# Edits to a nanobody against acetolactate synthase

The target was acetolactate synthase from Pseudomonadota, possibly a single domain of it: MTKRSDDMHIINIVTRNSLRVLQRISGLFSRYSVNIDQMSIFSGHDGLSYFSVIVYSDDHSVQKLTNQLHKIVEVCDVRILNHKHF

The starting nanobody, numbered sequentially rather than by an antibody scheme, was: EVQLVESGGGVVQPGRSLRLSCAASGFTLSKESMHWVRQAPGKGLEWIGNIFRNGYTLYNPSLKSLVTISRDDSTNTLYLQMNSLRAEDTAIYYCARSFFILGPSGGPELDIKSWGKGTLVTVSS

Computed backbone of the complex, before any changes:
Amino acid sequence: MTKRSDDMHIINIVTRNSLRVLQRISGLFSRYSVNIDQMSIFSGHDGLSYFSVIVYSDDHSVQKLTNQLHKIVEVCDVRILNHKHF
Amino acid sequence: EVQLVESGGGVVQPGRSLRLSCAASGFTLSKESMHWVRQAPGKGLEWIGNIFRNGYTLYNPSLKSLVTISRDDSTNTLYLQMNSLRAEDTAIYYCARSFFILGPSGGPELDIKSWGKGTLVTVSS
């Protein structure tokens, strides 16, 4: 896997807490062949989980993945940050 | 150009209800996480709550029973319903386009992208 700085994306995901939400998210990354470089998860007392996922993938693949993440019933919001937004 | 315009503020008696509006232009409100915040005189910003893109709402626990956030997609307008108003609810009320991110401390932080000029609510007898 070639890591290019132009391909770095941070995917922020806010979900409702659920036993299987992590499995559903990671399954989508696998199905769309987007390798997770780093993942941080915070489970809040507000009943929500906050994901920060670093990936190295092209914009098109990341956008397709994001569209599918929004379809998970527990997912409240998804936001992409990349180097090109600066 | 993104714009957020709050309205509906004014002088209101304690115990009454008030609905604030936030008209959005330059973006589709239902595709964003939208927030209400307020600032009382001489105080810092206080987060009231939000409505996520999928329609789920989250509220400041201290205000949860007193407020309701909603939106009307056909008019691209966000609303804040406030009930049982008290003197401490006197503040400038802002709507904001914002989303939660994981901060350096490992917990959620708001990343505010835009917010309006505010509407003043004064609760006085």

All structures and changes in binding described here were predicted, not measured.

## Step 1: Ser33→Asn + Pro108→Ile

Ser33→Asn + Pro108→Ile appeared to leave predicted affinity lower. In the starting design, Ser33 of the binder's CDR1 loop hydrogen-bonded to target Asp77, and Pro108 of CDR3 lay against target Phe42 and Tyr50. The variant could not be placed reliably, so neither edit could be singled out. The start remained the current lead.

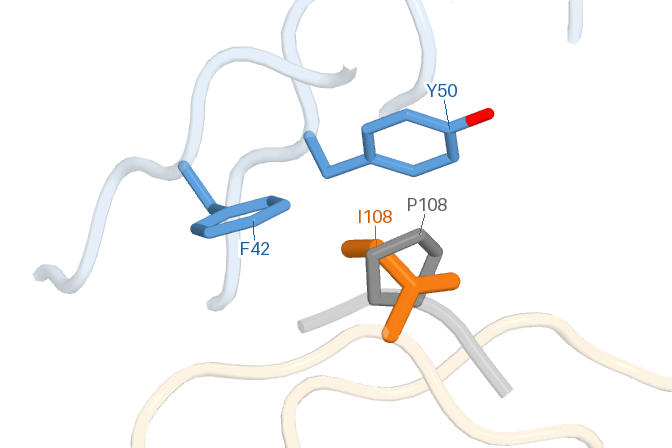
Pro108→Ile beside target Phe42 and Tyr50, with the old side chain gray, the new one orange and target residues blue. These views use one predicted model apiece and draw its polar contacts as dashes; a bond that most other predictions lack is treated as absent in the text.

## Step 2: Glu32→Asp + Tyr56→Ser

Placed in the current lead, Glu32→Asp + Tyr56→Ser seemed unfavorable to modelled binding. Binder Glu32 had formed a salt bridge with target Arg79, while Tyr56 in CDR2 had covered target Arg16, Leu48 and Cys76. No dependable pose emerged, but the shorter replacements may have fallen short of those partners.

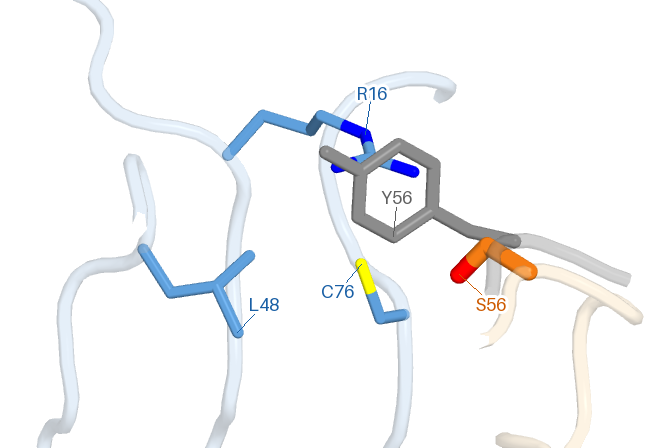
Tyr56→Ser with target Arg16, Leu48 and Cys76.

## Step 3: Arg53→Ser + Tyr56→Glu

Arg53→Ser + Tyr56→Glu was evaluated, and the resulting binder was predicted to be looser than the current lead. Arg53 in CDR2 had rested on target His70. The new geometry was uncertain, though a carboxylate would plausibly suit target Leu48 and Cys76 less well than the binder's tyrosine ring had.

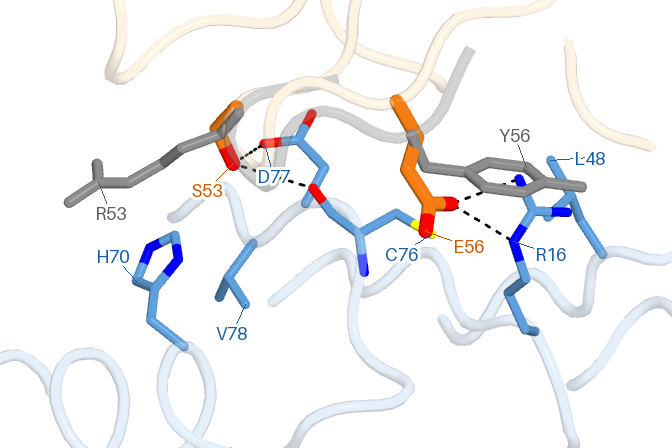
Arg53→Ser + Tyr56→Glu near target Arg16, Leu48, His70 and Cys76.

## Step 4: Ser33→His + Asn54→Phe

Ser33→His + Asn54→Phe seemed to lower computed affinity. Binder Asn54 had hydrogen-bonded to the backbone of target Val75 and touched Cys76. A phenylalanine side chain cannot make that bond, and both edits added bulk, but without a trustworthy pose these remained only possible causes.

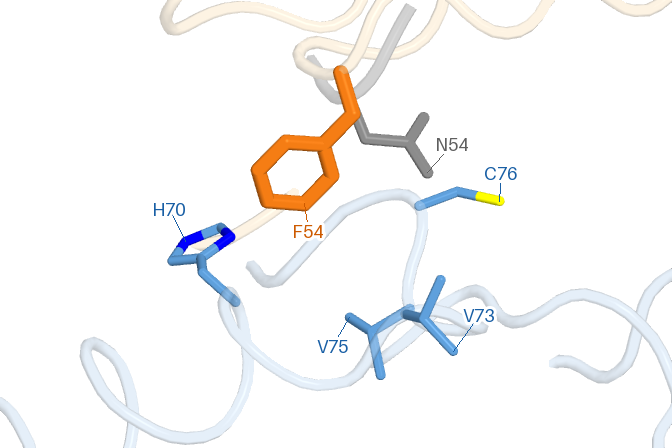
Asn54→Phe, overlaid on the earlier design's pose, with target His70, Val73, Val75 and Cys76.

## Step 5: Lys113→Glu

In the current lead, Lys113→Glu appeared favorable to predicted binding. The CDR3 lysine had pressed a positive charge close to target Arg79, whereas glutamate formed a salt bridge with it, probably turning repulsion into attraction.

Elsewhere, binder Phe100 and Leu102 gained backbone hydrogen bonds to target Asn12, and binder Ile101 reached target Leu81, although binder Ser33 lost its bond to target Asp77. This variant became the current lead.

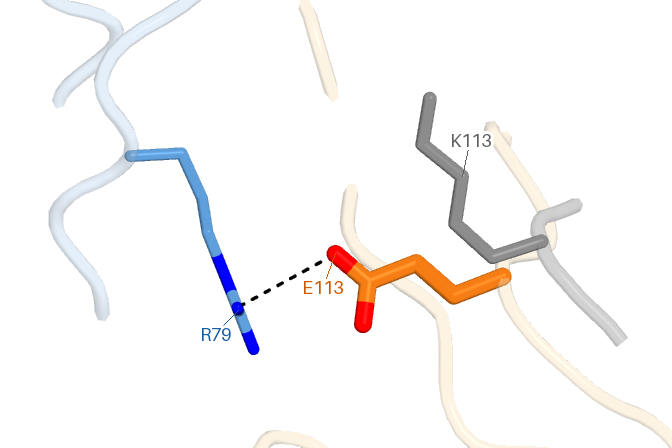
Lys113→Glu beside target Arg79.

## Step 6: Tyr56→Asn + Leu102→Phe

Tyr56→Asn + Leu102→Phe gave a binder modelled as far looser than the current lead. Binder Leu102 had nestled among target strand residues Ser40, Ile41, Phe42, Tyr50 and Ser52. Phenylalanine may have crowded that site, or losing the binder's Tyr56 ring may have mattered more; the complex was too uncertain to tell.

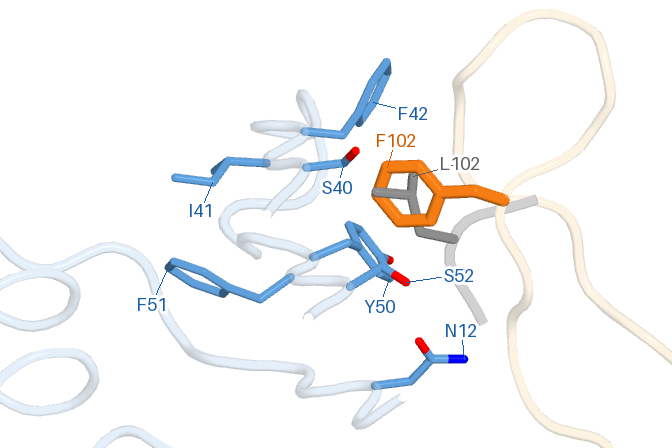
Leu102→Phe among target Asn12, Ser40, Phe42, Tyr50 and Ser52.

## Step 7: Leu58→Phe

Leu58→Phe seemed to leave predicted affinity about where it was. The CDR2 leucine had touched target Asp46 and Leu48, and phenylalanine kept only Leu48. Binder Asn54 and Tyr56 also lost contact with target Cys76, and Tyr56 with target Leu48. The contacts did not explain why these losses cost so little. The edit was not kept.

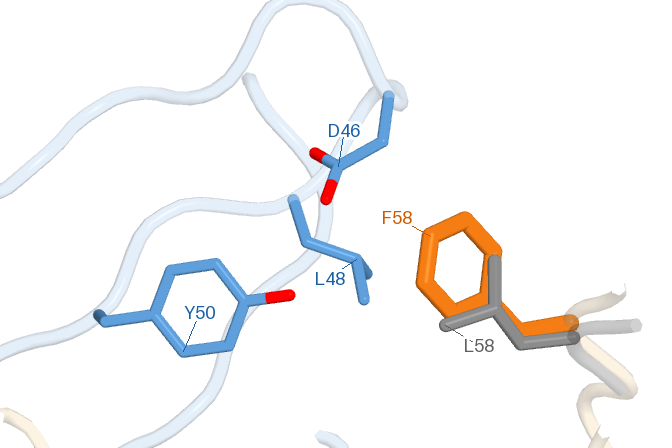
Leu58→Phe with target Asp46, Leu48 and Tyr50.

## Step 8: Glu32→Trp

Introduced into the current lead, Glu32→Trp appeared largely inconsequential for computed binding. The salt bridge to target Arg79 gave way to a glancing contact with Asp77. Binder Ser33 gained a backbone hydrogen bond to target Asp77, and binder Phe99 traded target Leu81 for Asn12 and Val14, while binder Phe100 and Ile101 lost their hold on Asn12. Gains and losses may have cancelled, and Glu32 stayed.

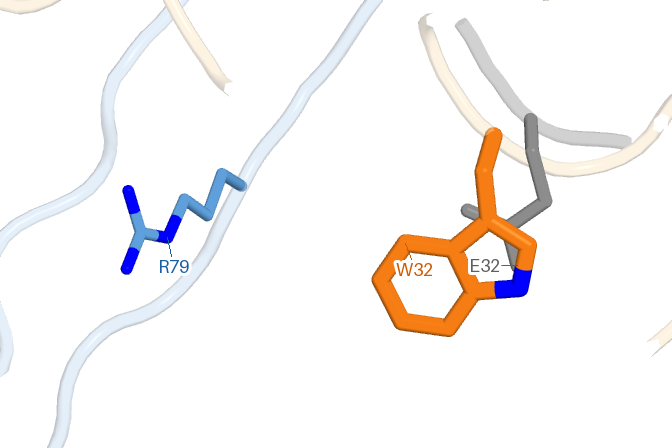
Glu32→Trp beside target Arg79.

## Step 9: Leu102→Ile

Leu102→Ile was tested, and the resulting binder was expected to be looser than the current lead. Isoleucine kept target Ser40, Tyr50 and Ser52 and added Phe51, but lost Ile41, Phe42 and the backbone hydrogen bond to Asn12. Since the two residues are isomers, shape was the likely cause: isoleucine branches closer to the backbone.

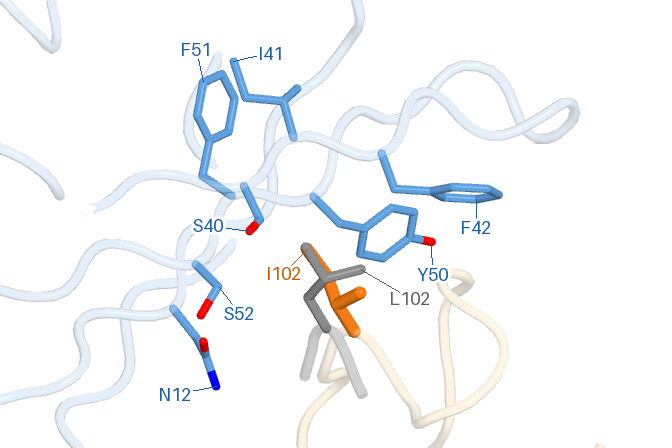
Leu102→Ile among target Asn12, Ser40, Ile41, Phe42, Tyr50, Phe51 and Ser52.

## Step 10: Arg53→Gly + Phe99→Met

Arg53→Gly + Phe99→Met appeared to leave modelled affinity far lower. Binder Arg53 had met target His70, and Phe99 in CDR3 had lain against target Arg79 and Leu81. No credible pose was obtained. Removing one side chain and swapping a flat ring for a flexible chain could have loosened both loops.

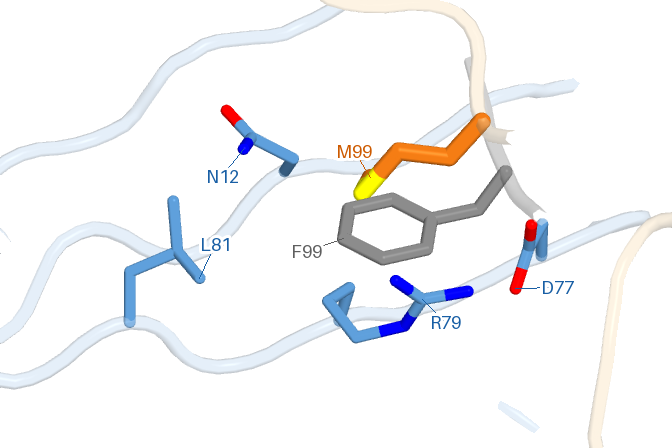
Phe99→Met with target Asn12, Asp77, Arg79 and Leu81.

## Step 11: Tyr56→Asn + Phe99→Trp

Placed in the current lead, Tyr56→Asn + Phe99→Trp seemed strongly unfavorable to predicted binding. The variant's position was unresolved. Tryptophan may have been too large beside target Arg79 and Leu81, but Tyr56→Asn had also accompanied the large drop in step 6, making it a shared suspect.

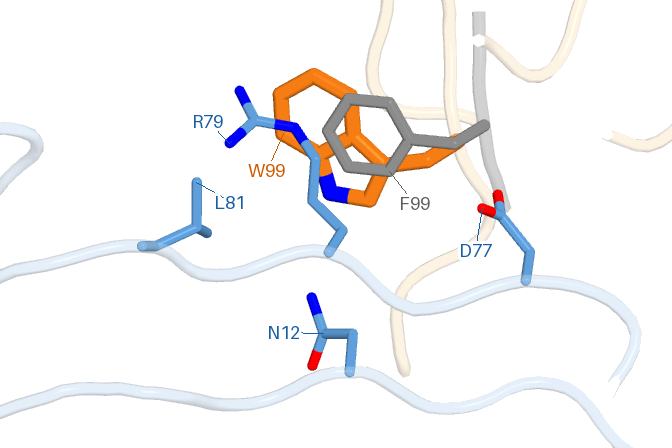
Phe99→Trp with target Asn12, Asp77, Arg79 and Leu81.

## Step 12: Ser33→Glu + Tyr56→Arg

With Ser33→Glu + Tyr56→Arg, the binder was computed to be far looser than the current lead. Binder Ser33 had only brushed target Asp77 and Arg79. Glutamate near Asp77 and arginine near target Arg16 could each have met a like charge, although there was no reliable structure to confirm it.

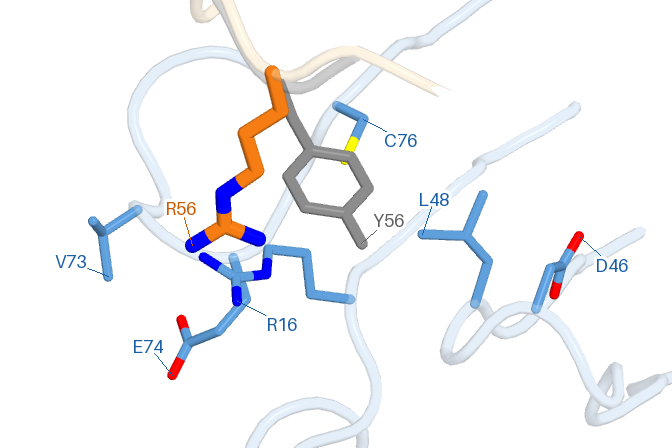
Tyr56→Arg, overlaid on the earlier design's pose, near target Arg16, Leu48 and Cys76.

## Step 13: Phe100→Tyr + Gly106→Phe

Phe100→Tyr + Gly106→Phe seemed to reduce predicted affinity sharply. Binder Phe100 had leaned on target Tyr50, and binder Gly106 had grazed target Phe42. The variant found no convincing placement. The added hydroxyl may have been poorly accommodated, or CDR3 may have needed the small, flexible glycine.

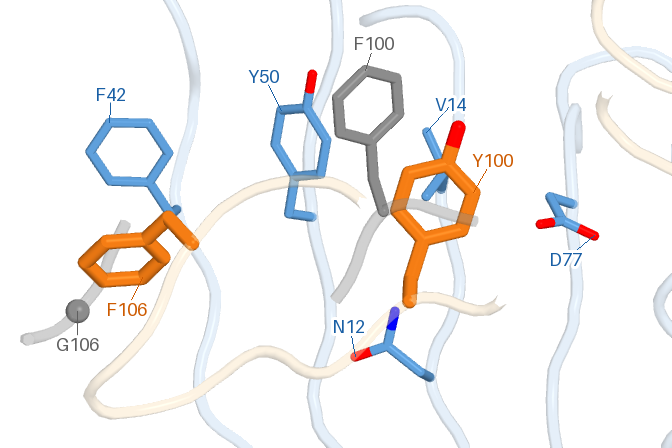
Phe100→Tyr + Gly106→Phe, overlaid on the earlier design's pose, near target Asn12, Phe42 and Tyr50.

## Step 14: Phe100→Leu + Asp111→Val

In the current lead, Phe100→Leu + Asp111→Val appeared favorable to modelled binding. Leu100 preserved both the backbone hydrogen bond to target Asn12 and the contact with Tyr50. Val111 settled against target His85, which aspartate had scarcely reached, and binder Leu102 gained target Phe51. Added nonpolar packing was a plausible reason, though neither edit was tested alone. Both were carried forward.

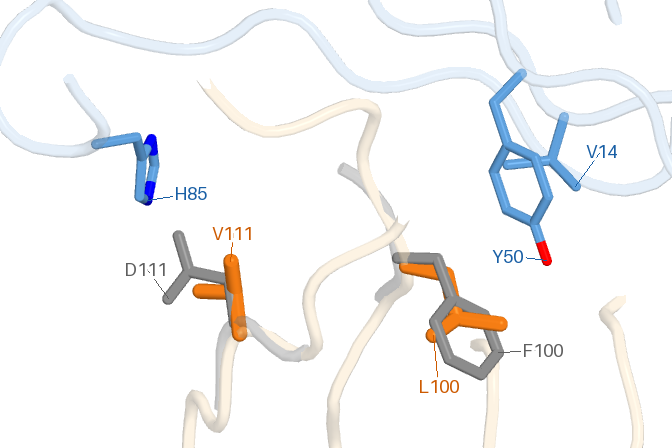
Phe100→Leu + Asp111→Val with target Val14, Tyr50 and His85.

## Step 15: Leu102→Ile + Pro104→Thr

Leu102→Ile + Pro104→Thr produced a binder predicted to be looser than the current lead. Isoleucine again gave up target Ile41 and the backbone bond to Asn12. Threonine lost the proline's contact with target Phe86, and binder Ile101 left target Leu81. Given step 9, the isoleucine alone might have accounted for the decline.

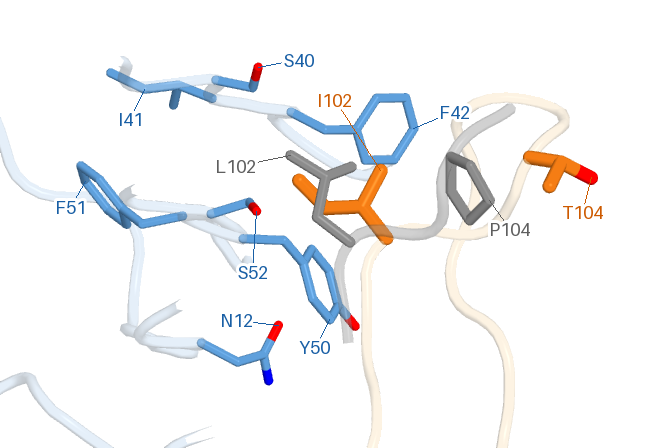
Leu102→Ile + Pro104→Thr with target Asn12, Ile41, Phe42 and Tyr50.

## Step 16: Val111→Thr

Val111→Thr appeared to leave computed affinity lower. Valine had rested on target His85, but threonine made no lasting contact, and binder Ile101 lost target Leu81. Because threonine has nearly valine's shape, with a hydroxyl replacing a methyl, the result suggested that nonpolar character mattered here.

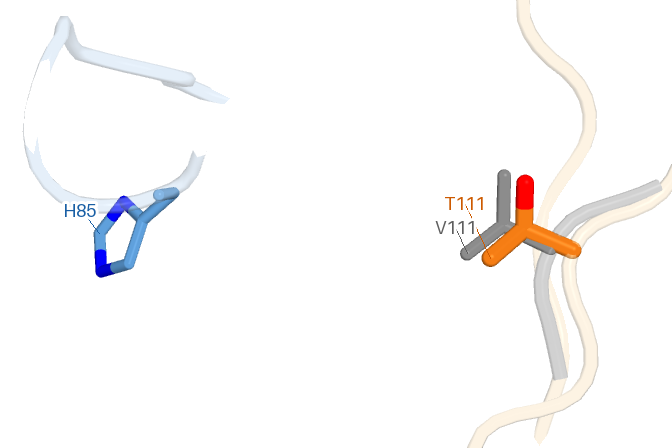
Val111→Thr beside target His85.

## Step 17: Ile101→Pro + Gly103→Pro

Introduced into the current lead, Ile101→Pro + Gly103→Pro seemed highly unfavorable to predicted binding. Binder Ile101 had contacted target Asn12 and Leu81, while Gly103 had no consistent partner. The new pose was indeterminate. Proline restricts the backbone, so placing one on each side of binder Leu102 may have distorted the stretch bonded to Asn12.

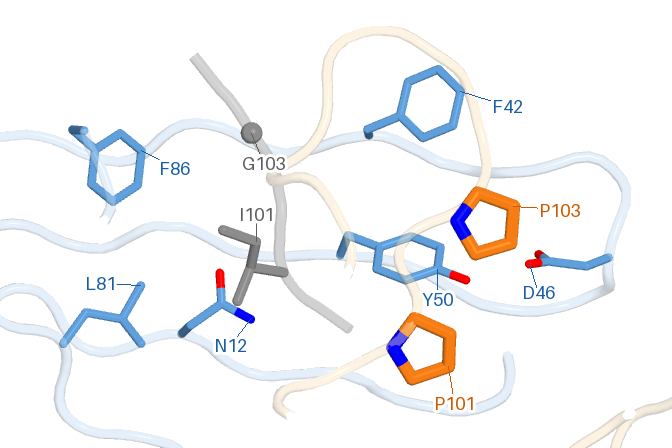
Ile101→Pro + Gly103→Pro, overlaid on the earlier design's pose, near target Asn12, Tyr50 and Leu81.

## Step 18: Leu58→Ala + Ser105→Gly

Leu58→Ala + Ser105→Gly was evaluated, and the resulting binder was predicted to be tighter than the current lead. Binder position 58 switched from target Asp46 to Leu48, while position 105 had no stable contact before or after. Framework residues Trp47 and Pro61 reached target Asp46 and His45, respectively, and binder Phe52 gained target Asp77.

In exchange, the binder lost Glu32's salt bridge to target Arg79, Arg53's contact with target His70 and Asn54's bond to target Val75. The smaller alanine may have let the framework approach, or glycine may have relaxed CDR3. Both edits were kept.

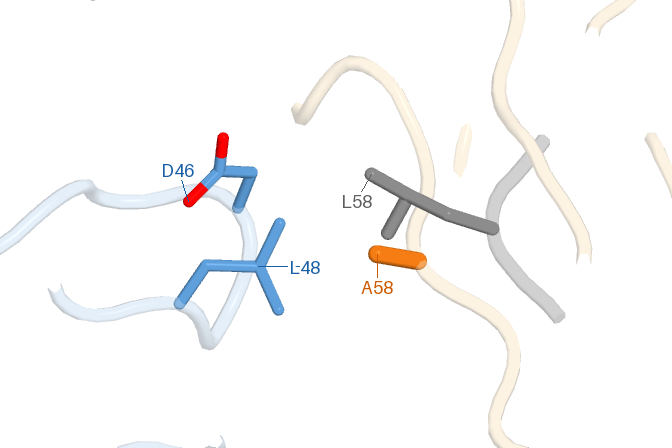
Leu58→Ala with target Asp46 and Leu48.

## Step 19: Ile101→Leu + Gly106→Ala

Ile101→Leu + Gly106→Ala seemed to leave modelled affinity far lower. Leucine only skimmed target Asn12 and Leu81, where isoleucine had packed, and alanine, like glycine, hardly met target Phe42. Binder Trp47 and Pro61 lost target Asp46, and binder Pro104 lost target Phe86. Binder Asn54 regained its bond to target Val75, and binder Glu113 its salt bridge to target Arg79, but these apparently did not offset the lost packing.

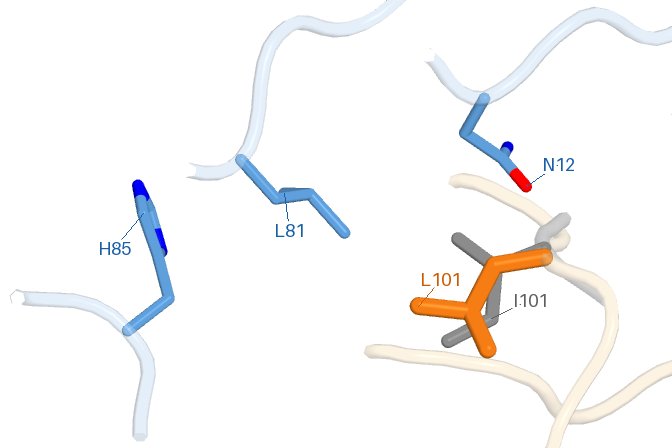
Ile101→Leu with target Asn12, Leu81 and His85.

## The best design

The design from step 18 ranked highest, carrying Leu58→Ala + Phe100→Leu + Ser105→Gly + Asp111→Val + Lys113→Glu. It was predicted to bind far better than the start, with moderate confidence in its interface.

Its sequence was: EVQLVESGGGVVQPGRSLRLSCAASGFTLSKESMHWVRQAPGKGLEWIGNIFRNGYTAYNPSLKSLVTISRDDSTNTLYLQMNSLRAEDTAIYYCARSFLILGPGGGPELVIESWGKGTLVTVSS

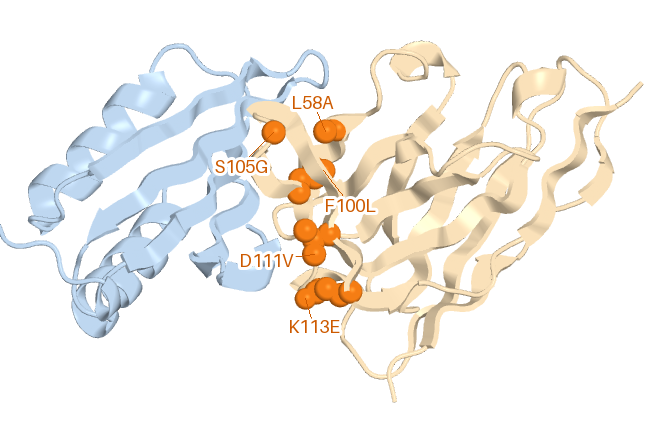
The final complex, with the target pale blue, the binder pale orange and side chains that differ from the start as orange spheres.

## What this target wants from a binder

The predictions favored a nonpolar CDR3 laid against the target's strands. Binder Leu100 and Leu102 made backbone hydrogen bonds to target Asn12, while Leu102 and Pro108 covered target Phe42 and Tyr50. Binder Phe99, Ile101 and Pro104 extended the packing to target Arg79, Leu81 and Phe86, respectively. In CDR2, aromatic Phe52 and Tyr56 covered target Leu48 and Cys76, with framework Trp47 and Pro61 against target Asp46.

Single edits gave the clearest preferences in the binder: leucine over isoleucine at 102, valine over threonine at 111, and glutamate over lysine at 113, although that salt bridge did not persist in the final model. Small residues at 58 and 105 were favored as a pair, and larger aromatics at 32 or 58 brought no clear gain.

The predictions argued against positive charge at binder position 113, near target Arg79. More tentatively, since these edits came only in pairs, they disfavored replacing binder Tyr56, Phe99 or Ile101, enlarging Ser33 or Gly106, and flanking Leu102 with prolines.